Designing a nanobody against an ACT domain-containing protein

The target is an ACT domain-containing protein from Actinomycetota, and the sequence used here may be just one domain of it. The binding site spans a helix, neighbouring strands and a connecting loop.

Target sequence: MSGPRGEARITNIDGHDIDVPPANHMLVVHNDDQPGQIGFVGTVLGDAGVNINDMHVGRSDKGATMVLAIGSPVPPEVLDRLRAADGILSVYALTG

Starting nanobody: EVQLVESGGGLVQAGGSLRLSCVASGITIEDKKLAWYRQPPGNERDWVATINWLGTQYADSVKGRFTVSRDNAKNTLYLQMNSLEPEDTATYYCWDANNKIWGQGTLVTVSS

Modelled complex:
Amino acid sequence: MSGPRGEARITNIDGHDIDVPPANHMLVVHNDDQPGQIGFVGTVLGDAGVNINDMHVGRSDKGATMVLAIGSPVPPEVLDRLRAADGILSVYALTG
Amino acid sequence: EVQLVESGGGLVQAGGSLRLSCVASGITIEDKKLAWYRQPPGNERDWVATINWLGTQYADSVKGRFTVSRDNAKNTLYLQMNSLEPEDTATYYCWDANNKIWGQGTLVTVSS
């Protein structure tokens, strides 16, 4: 979870105001801001055995961004499954 | 009526290149979510690449070798395929995510 106030934070991703601490494994998911996208991402990661430790959502005129702190790396085939979905615009995996 | 027509498939040796085209009618493709899929012989369709208003995404297996692009003036989606391998052999399909429309496909055969 986030550390004390004043530690390093990621405060903006692609023009979205998001206040998250860095984590060892993170996903940045841009989506079309339609119903069900959070549930879809959660289900895909859960089916792959990847825990979501924290999630932040920001919005802009281009859609919505989810920033997820996750417990383990996401396998490439699972990233492809997320990227292929019609409501997902992009998925980036970040490592701390 | 929305229609997608692929072309550019053919026989190519391993290591070679091809560029596929997908001409759209009934929609303008600018800022639309469009994708390429492929169906290897006897297998299901696999996602290959997507282009949308934020950029492009690629399947791990083709990243660095394939490039998706579009020409809005020609209303055409392209897939540039480089460093082709025999496992790239498939029928390639264009997909319009908004209208849920497939093209008819174009066959790519990569010989060893």

Structures and binding effects alike come from computational prediction, so they are plausible estimates rather than measurements. Numbering runs sequentially along each chain and follows no antibody scheme.

On the target, the helix supplies P76, D80, R83 and A84, the loop A85, D86 and I88, and the strands H30 and L89 through Y92. The starting nanobody meets the helix with framework residues W47 and D60, the strands with CDR2, and the loop with CDR1 and CDR3. Each candidate makes substitutions in the parent, the best nanobody so far, and is compared with it.

Q: What do L54F and A59G do to the starting design?

A: The candidate is predicted to bind about as well, and the parent stays. In CDR2, F54 covers target H30 and L89 as leucine does and also reaches S90, with no evident benefit. Position 59 only grazes target D80 as either alanine or glycine.

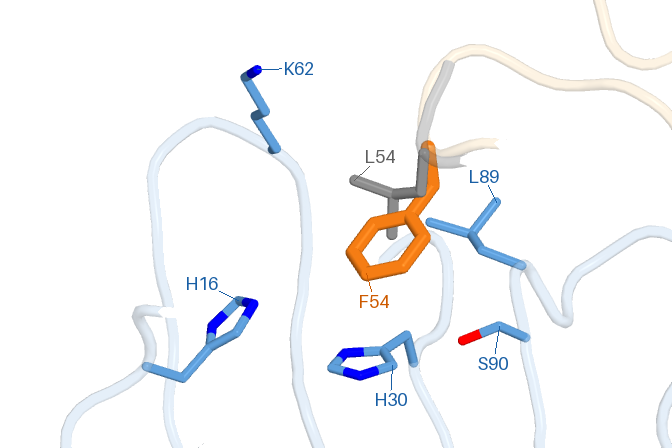
L54F beside target H16, H30, K62, L89 and S90, with the old side chain gray, the new one orange and target residues blue. Throughout, dashed lines are the polar contacts of just the one model drawn; the text goes by what most predictions agree on, which may be fewer bonds.

Q: What about Y58F with A59K, both in CDR2?

A: This candidate is predicted to bind better and becomes the parent. Where alanine hardly reaches target D80, K59 lies against it and forms a salt bridge. Position 58 skims target D80 and R83 with either ring. A long, positive side chain beside the helix's aspartate is the likelier explanation, though the substitutions are not tested separately.

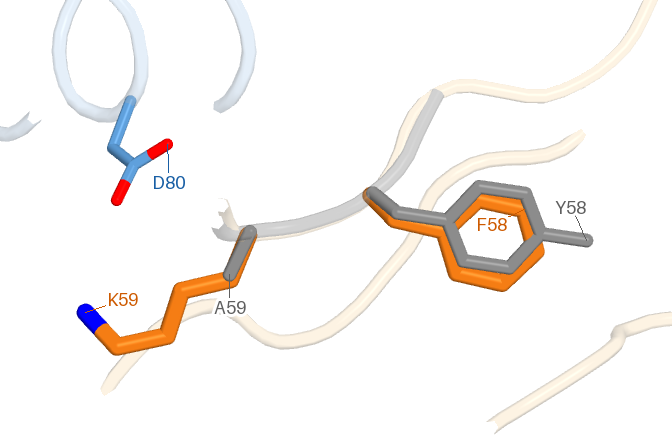
Y58F and A59K with target D80.

Q: How does CDR2 respond to N52T and W53Y?

A: The nanobody is predicted to bind worse, so neither is kept. T52 still touches target L89 but lacks asparagine's hydrogen bond to its backbone. Y53 rests against target K62 and L89 without tryptophan's bond to the K62 backbone. Either lost bond could matter, since both may help position the loop.

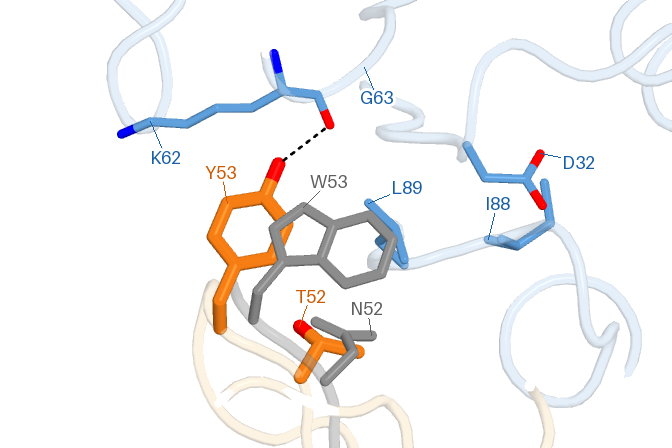
W53Y and N52T among target D32, K62, G63, I88 and L89.

Q: What happens when N52L accompanies L54F?

A: The result is predicted to bind far worse, with no reliable placement on the target. Leucine has no side-chain group to replace N52's hydrogen bond to target L89. Because F54 is tolerated in an earlier pairing, N52L is the stronger suspect.

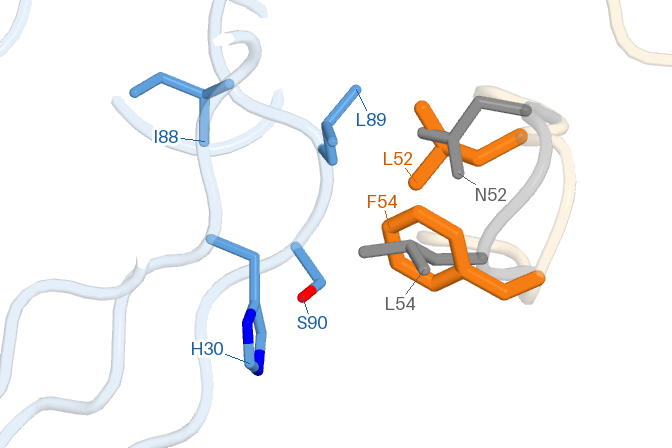
L54F and N52L overlaid on the parent's pose, with target H30, I88, L89 and S90.

Q: And E30K, in CDR1, together with N52T?

A: This pair is predicted to bind far worse. T52 again loses the bond to the target L89 backbone, and the binder's A97 comes away from target D86. Position 30 has no consistent contact with either charge, so the contacts do not reveal its part in the decline.

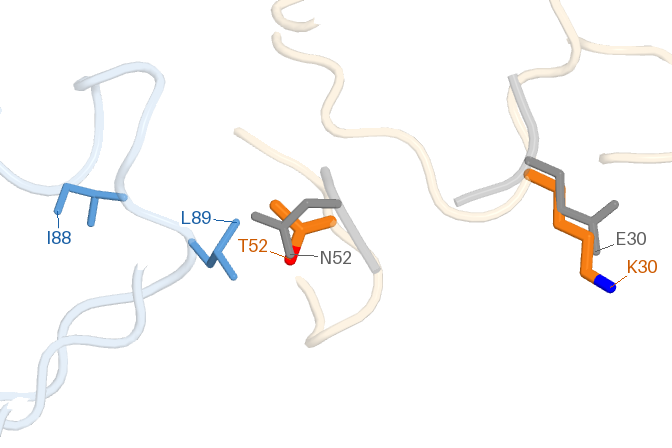
N52T and E30K, shown with target I88 and L89.

Q: What follows from K59D and, in CDR3, A97P?

A: The candidate is predicted to bind far worse, and its pose is uncertain. In the parent, K59 pairs with target D80 and A97 rests on target D86. Aspartate would bring like charges together, while proline could distort CDR3. Either or both may be responsible.

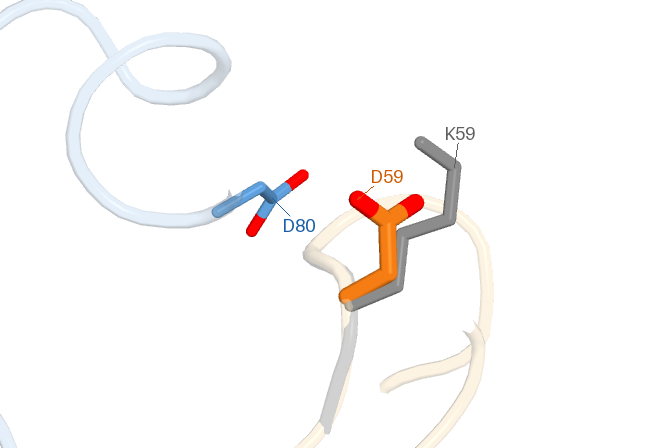
K59D overlaid on the parent's pose, beside target D80.

Q: How do L54R and A97G fare?

A: With these, the nanobody is predicted to bind worse. R54 keeps leucine's packing against target H30 and L89, adding a hydrogen bond to H30 and a salt bridge to target D14. G97, lacking alanine's methyl group, nearly loses touch with target D86. The new polar contacts may not repay that loss or the cost of drawing arginine out of water.

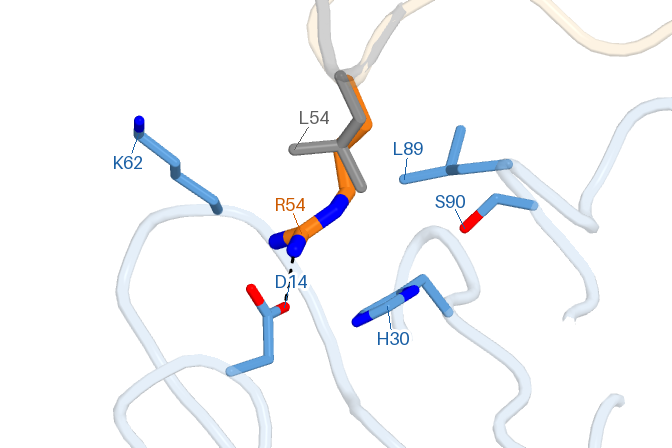
L54R with target D14, H30, K62, L89 and S90.

Q: What if CDR2 takes L54Y and Q57E?

A: It yields a candidate predicted to bind far worse, with no dependable pose. The parent's Q57 hydrogen-bonds to target R83 and the V91 backbone, while L54 covers target H30 and L89. A new charge or a bulkier polar ring might disturb this arrangement, but the cause is unresolved.

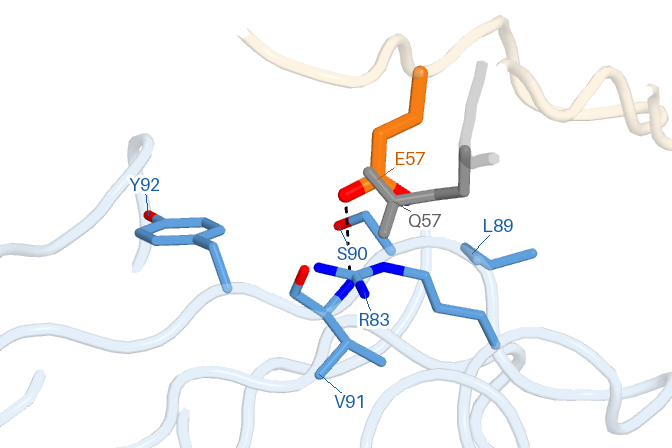
Q57E with target R83, L89, S90, V91 and Y92.

Q: What is the effect of exchanging lysines for arginines, with K59R and K100R?

A: Predicted binding is essentially unchanged, and the lysines stay. R59 lies against target D80 without the salt bridge, and R100 in CDR3 gives up its bridge to target D86. The binder's Y37 also loses a hydrogen bond to the target A84 backbone. These bonds therefore seem dispensable here, and reach may matter at position 59 as much as charge pairing.

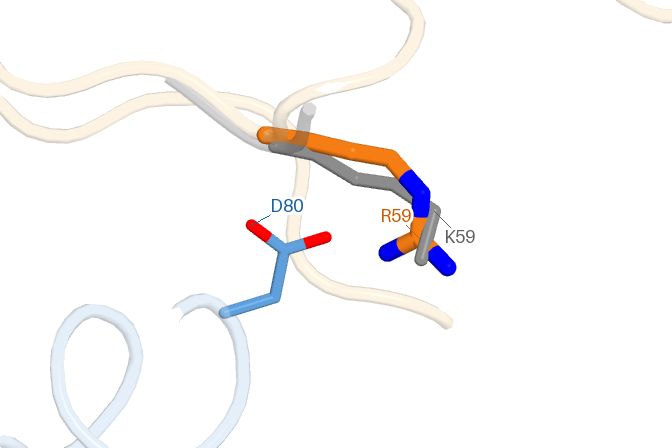
K59R beside target D80.

Q: How about N52Q with L54H?

A: This version is predicted to bind far worse and cannot be placed with confidence. Glutamine keeps the amide, but its extra carbon may carry that group past the target L89 backbone. Histidine also makes the contact with target H30 and L89 more polar, so the effects cannot be separated.

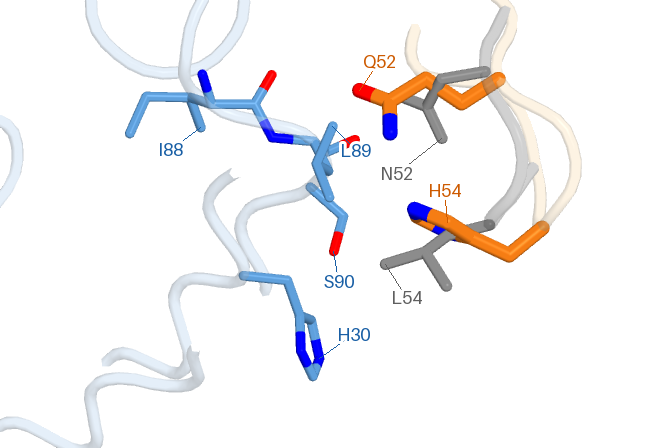
L54H and N52Q overlaid on the parent's pose, with target H30, I88, L89 and S90.

Q: What comes of T50I and L54V in CDR2?

A: The candidate is predicted to bind far worse, and no convincing pose emerges. T50 only brushes target R83, so lost contacts there explain little. Isoleucine might crowd its surroundings, or the shorter valine might fall short of target H30 and L89.

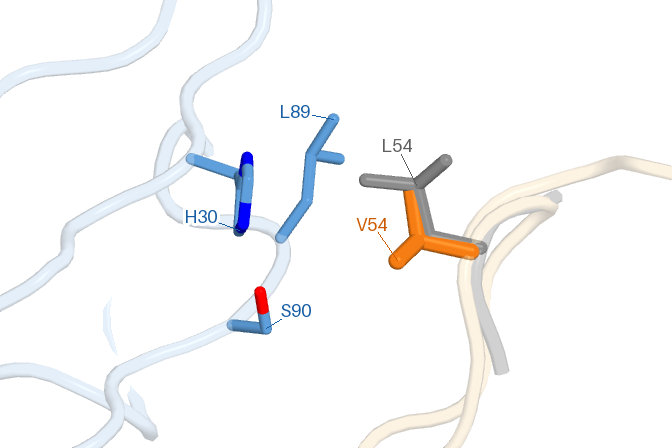
L54V overlaid on the parent's pose, with target H30, L89 and S90.

Q: What does Q57E do alongside L54M?

A: The combination is predicted to bind worse. M54 preserves the contacts with target H30 and L89. E57 retains glutamine's packing and its bond to the target V91 backbone, and now forms a salt bridge with target R83. Elsewhere, however, the binder's Y37 and W53 lose their bonds to the backbones of target A84 and K62. A locally attractive charge pair may come with an unfavorable shift across the interface.

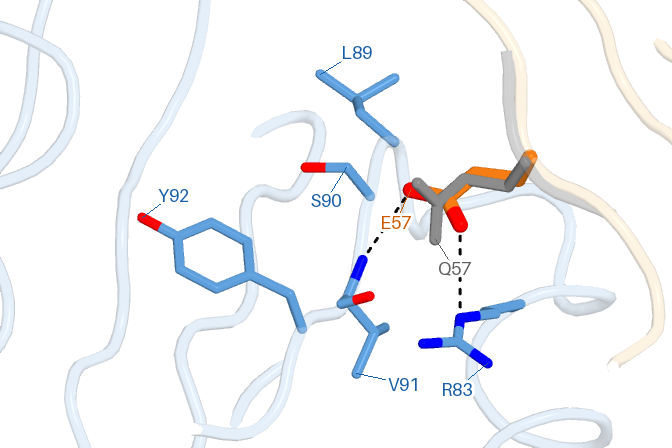
Q57E amid target R83, L89, S90, V91 and Y92.

Q: What happens with K33L in CDR1 and F58E in CDR2?

A: The nanobody is predicted to bind far worse, with its placement in doubt. The parent's K33 forms a salt bridge with target D32, bonds to the D86 backbone and touches L89. A leucine side chain can make neither polar interaction. F58 has little contact to lose, but glutamate would add negative charge near target D80.

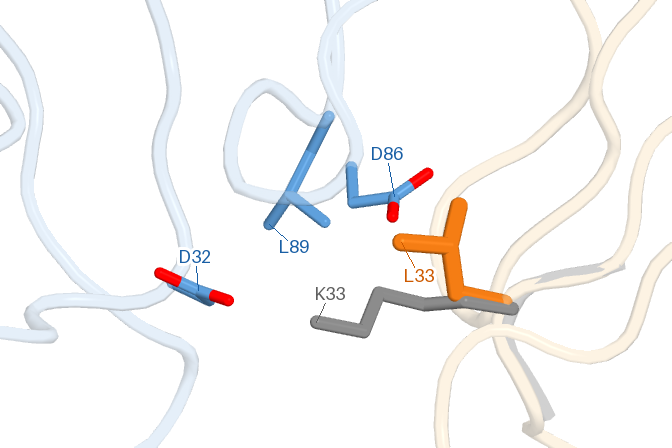
K33L overlaid on the parent's pose, with target D32, D86 and L89.

Q: And N52S with L54I?

A: This candidate is predicted to bind far worse. The smaller S52 loses the backbone bond to target L89 and scarcely reaches that residue. I54 maintains contact with target H30 and L89 and adds K62, which points to position 52 as the probable cause.

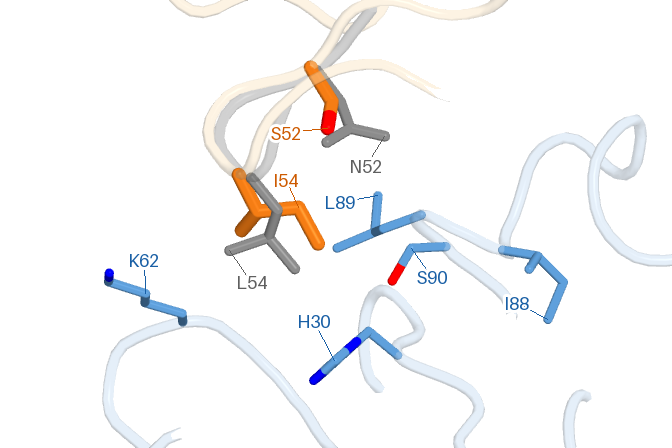
L54I and N52S with target H30, K62, I88, L89 and S90.

Q: How do K33N and A97R affect the design?

A: It is predicted to bind better, and both substitutions pass into the new parent. Alanine simply rests on target D86, whereas R97 adds a salt bridge to it and hydrogen bonds to the backbones of target R83, A84, A85 and I88. Arginine's broad, hydrogen-donating tip plausibly suits the carbonyls exposed where the helix ends.

N33 keeps the bond to the target D86 backbone but gives up lysine's contacts with target D32 and L89. The binder also loses N52's packing against target L89 and W53's bond to target K62. The gain probably comes from R97, although no candidate isolates it.

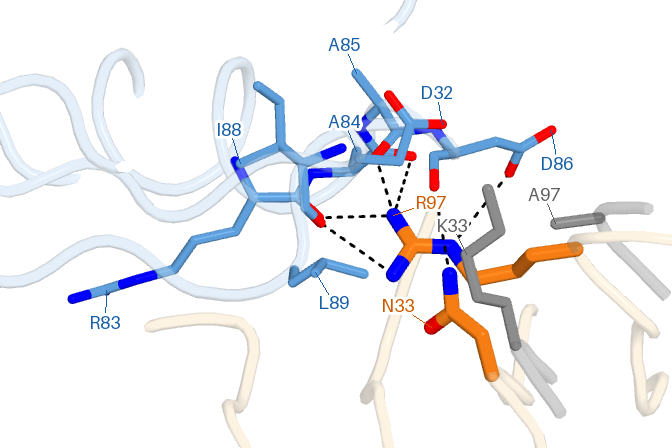
A97R and K33N with target D32, R83, A84, A85, D86, I88 and L89.

Q: What if the same positions change again, through N33F and R97D?

A: The result is predicted to bind far worse and has no trustworthy pose. Aspartate cannot donate arginine's hydrogen bonds and would probably repel target D86. Phenylalanine, meanwhile, replaces the amide that bonds to the D86 backbone with a bulky nonpolar ring.

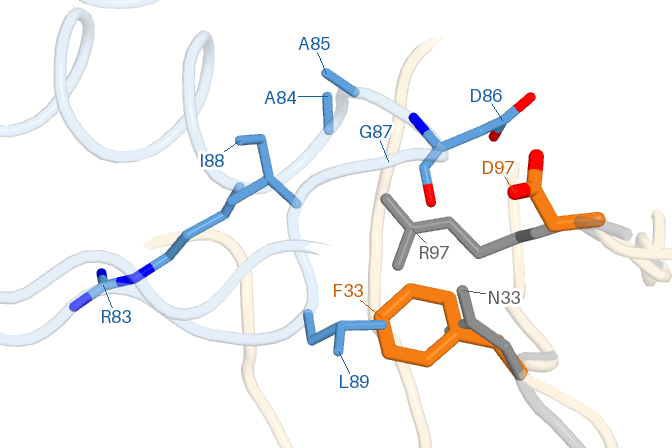
R97D and N33F overlaid on the parent's pose, with target R83 through L89.

Q: How does the pair Q57D and K59N fare?

A: It is predicted to bind far worse, leaving the pose unsettled. Both side chains become shorter. D57 may be unable to span target R83 and V91 as glutamine does, and N59 lacks lysine's reach and charge for target D80.

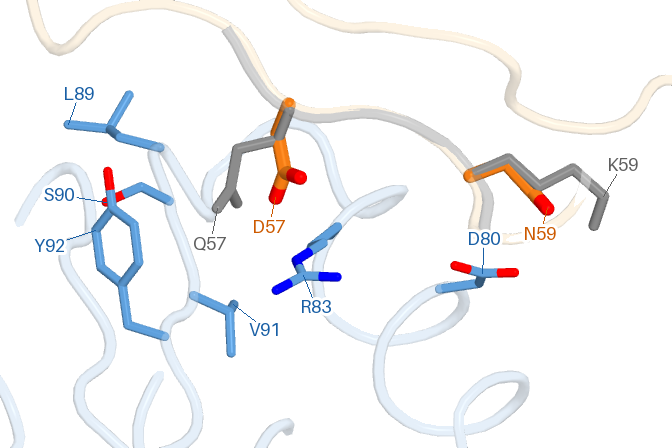
Q57D and K59N overlaid on the parent's pose, with target D80, R83 and L89 through Y92.

Q: What about N33L combined with Q57E?

A: The candidate is predicted to bind far worse, without a credible placement. Leucine removes the amide that bonds to the target D86 backbone, and glutamate puts a charge beside target R83 and V91. Each also appears in an earlier unfavorable pairing, so both may contribute.

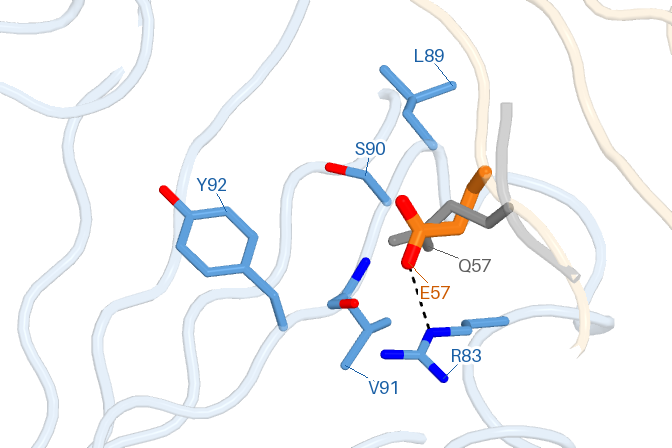
Q57E near target R83, L89, S90, V91 and Y92.

Q: What do L54I and the reversion F58Y do?

A: The nanobody is predicted to bind about equally well, and the parent stays. I54 covers target H30 and L89 like leucine, while Y58 remains at the fringe of target D80 and R83. The binder regains N52's packing against target L89 and W53's bond to target K62, with no clear benefit. The tolerated reversion supports A59K as the source of the earlier gain.

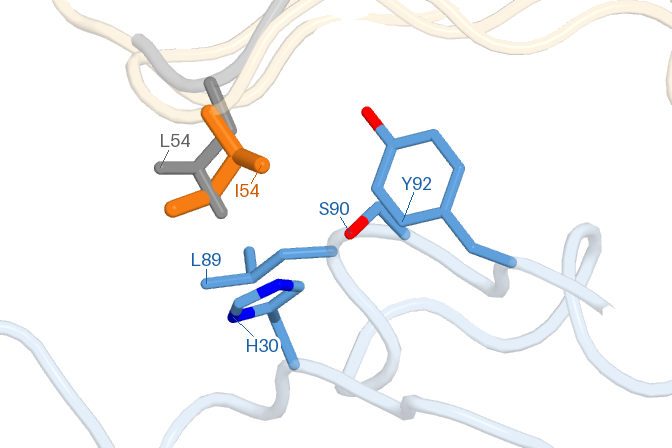
L54I with target H30, L89, S90 and Y92.

The best design overall carries K33N, Y58F, A59K and A97R. It is predicted to bind far better than the starting nanobody, though confidence in its modelled interface is only moderate.

Final nanobody: EVQLVESGGGLVQAGGSLRLSCVASGITIEDKNLAWYRQPPGNERDWVATINWLGTQFKDSVKGRFTVSRDNAKNTLYLQMNSLEPEDTATYYCWDRNNKIWGQGTLVTVSS

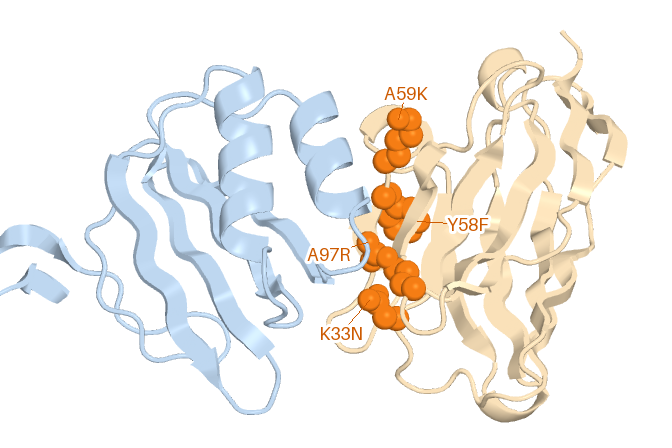
The whole final complex, with the target pale blue, the binder pale orange and side chains that differ from the start as orange spheres.

Q: What does this target want from a binder?

A: The predictions favor long, positive side chains facing the target's aspartates, and hydrogen bonds to its exposed backbone. On the binder, that means arginine at 97 for target D86 and the helix end, and lysine or arginine at 59 for target D80. They also favor neutral amides of the appropriate length: N52 for the target L89 backbone and Q57 for target R83 and V91. Position 33 suits a hydrogen-bond donor, either asparagine or lysine.

Binder position 54 accepts leucine, isoleucine or phenylalanine over target H30 and L89, and 58 accepts phenylalanine or tyrosine. W53 adds packing against target L89. The binder's Y37, W47, D60 and W95 also support the interface, but alternatives to them are untested.

With the caution that substitutions come in pairs, the predictions argue against replacing N52, placing acids at 57, 58, 59 or 97, making 33 hydrophobic, or putting glycine or proline at 97. An added salt bridge is no assurance of better predicted binding when other contacts are lost along with it.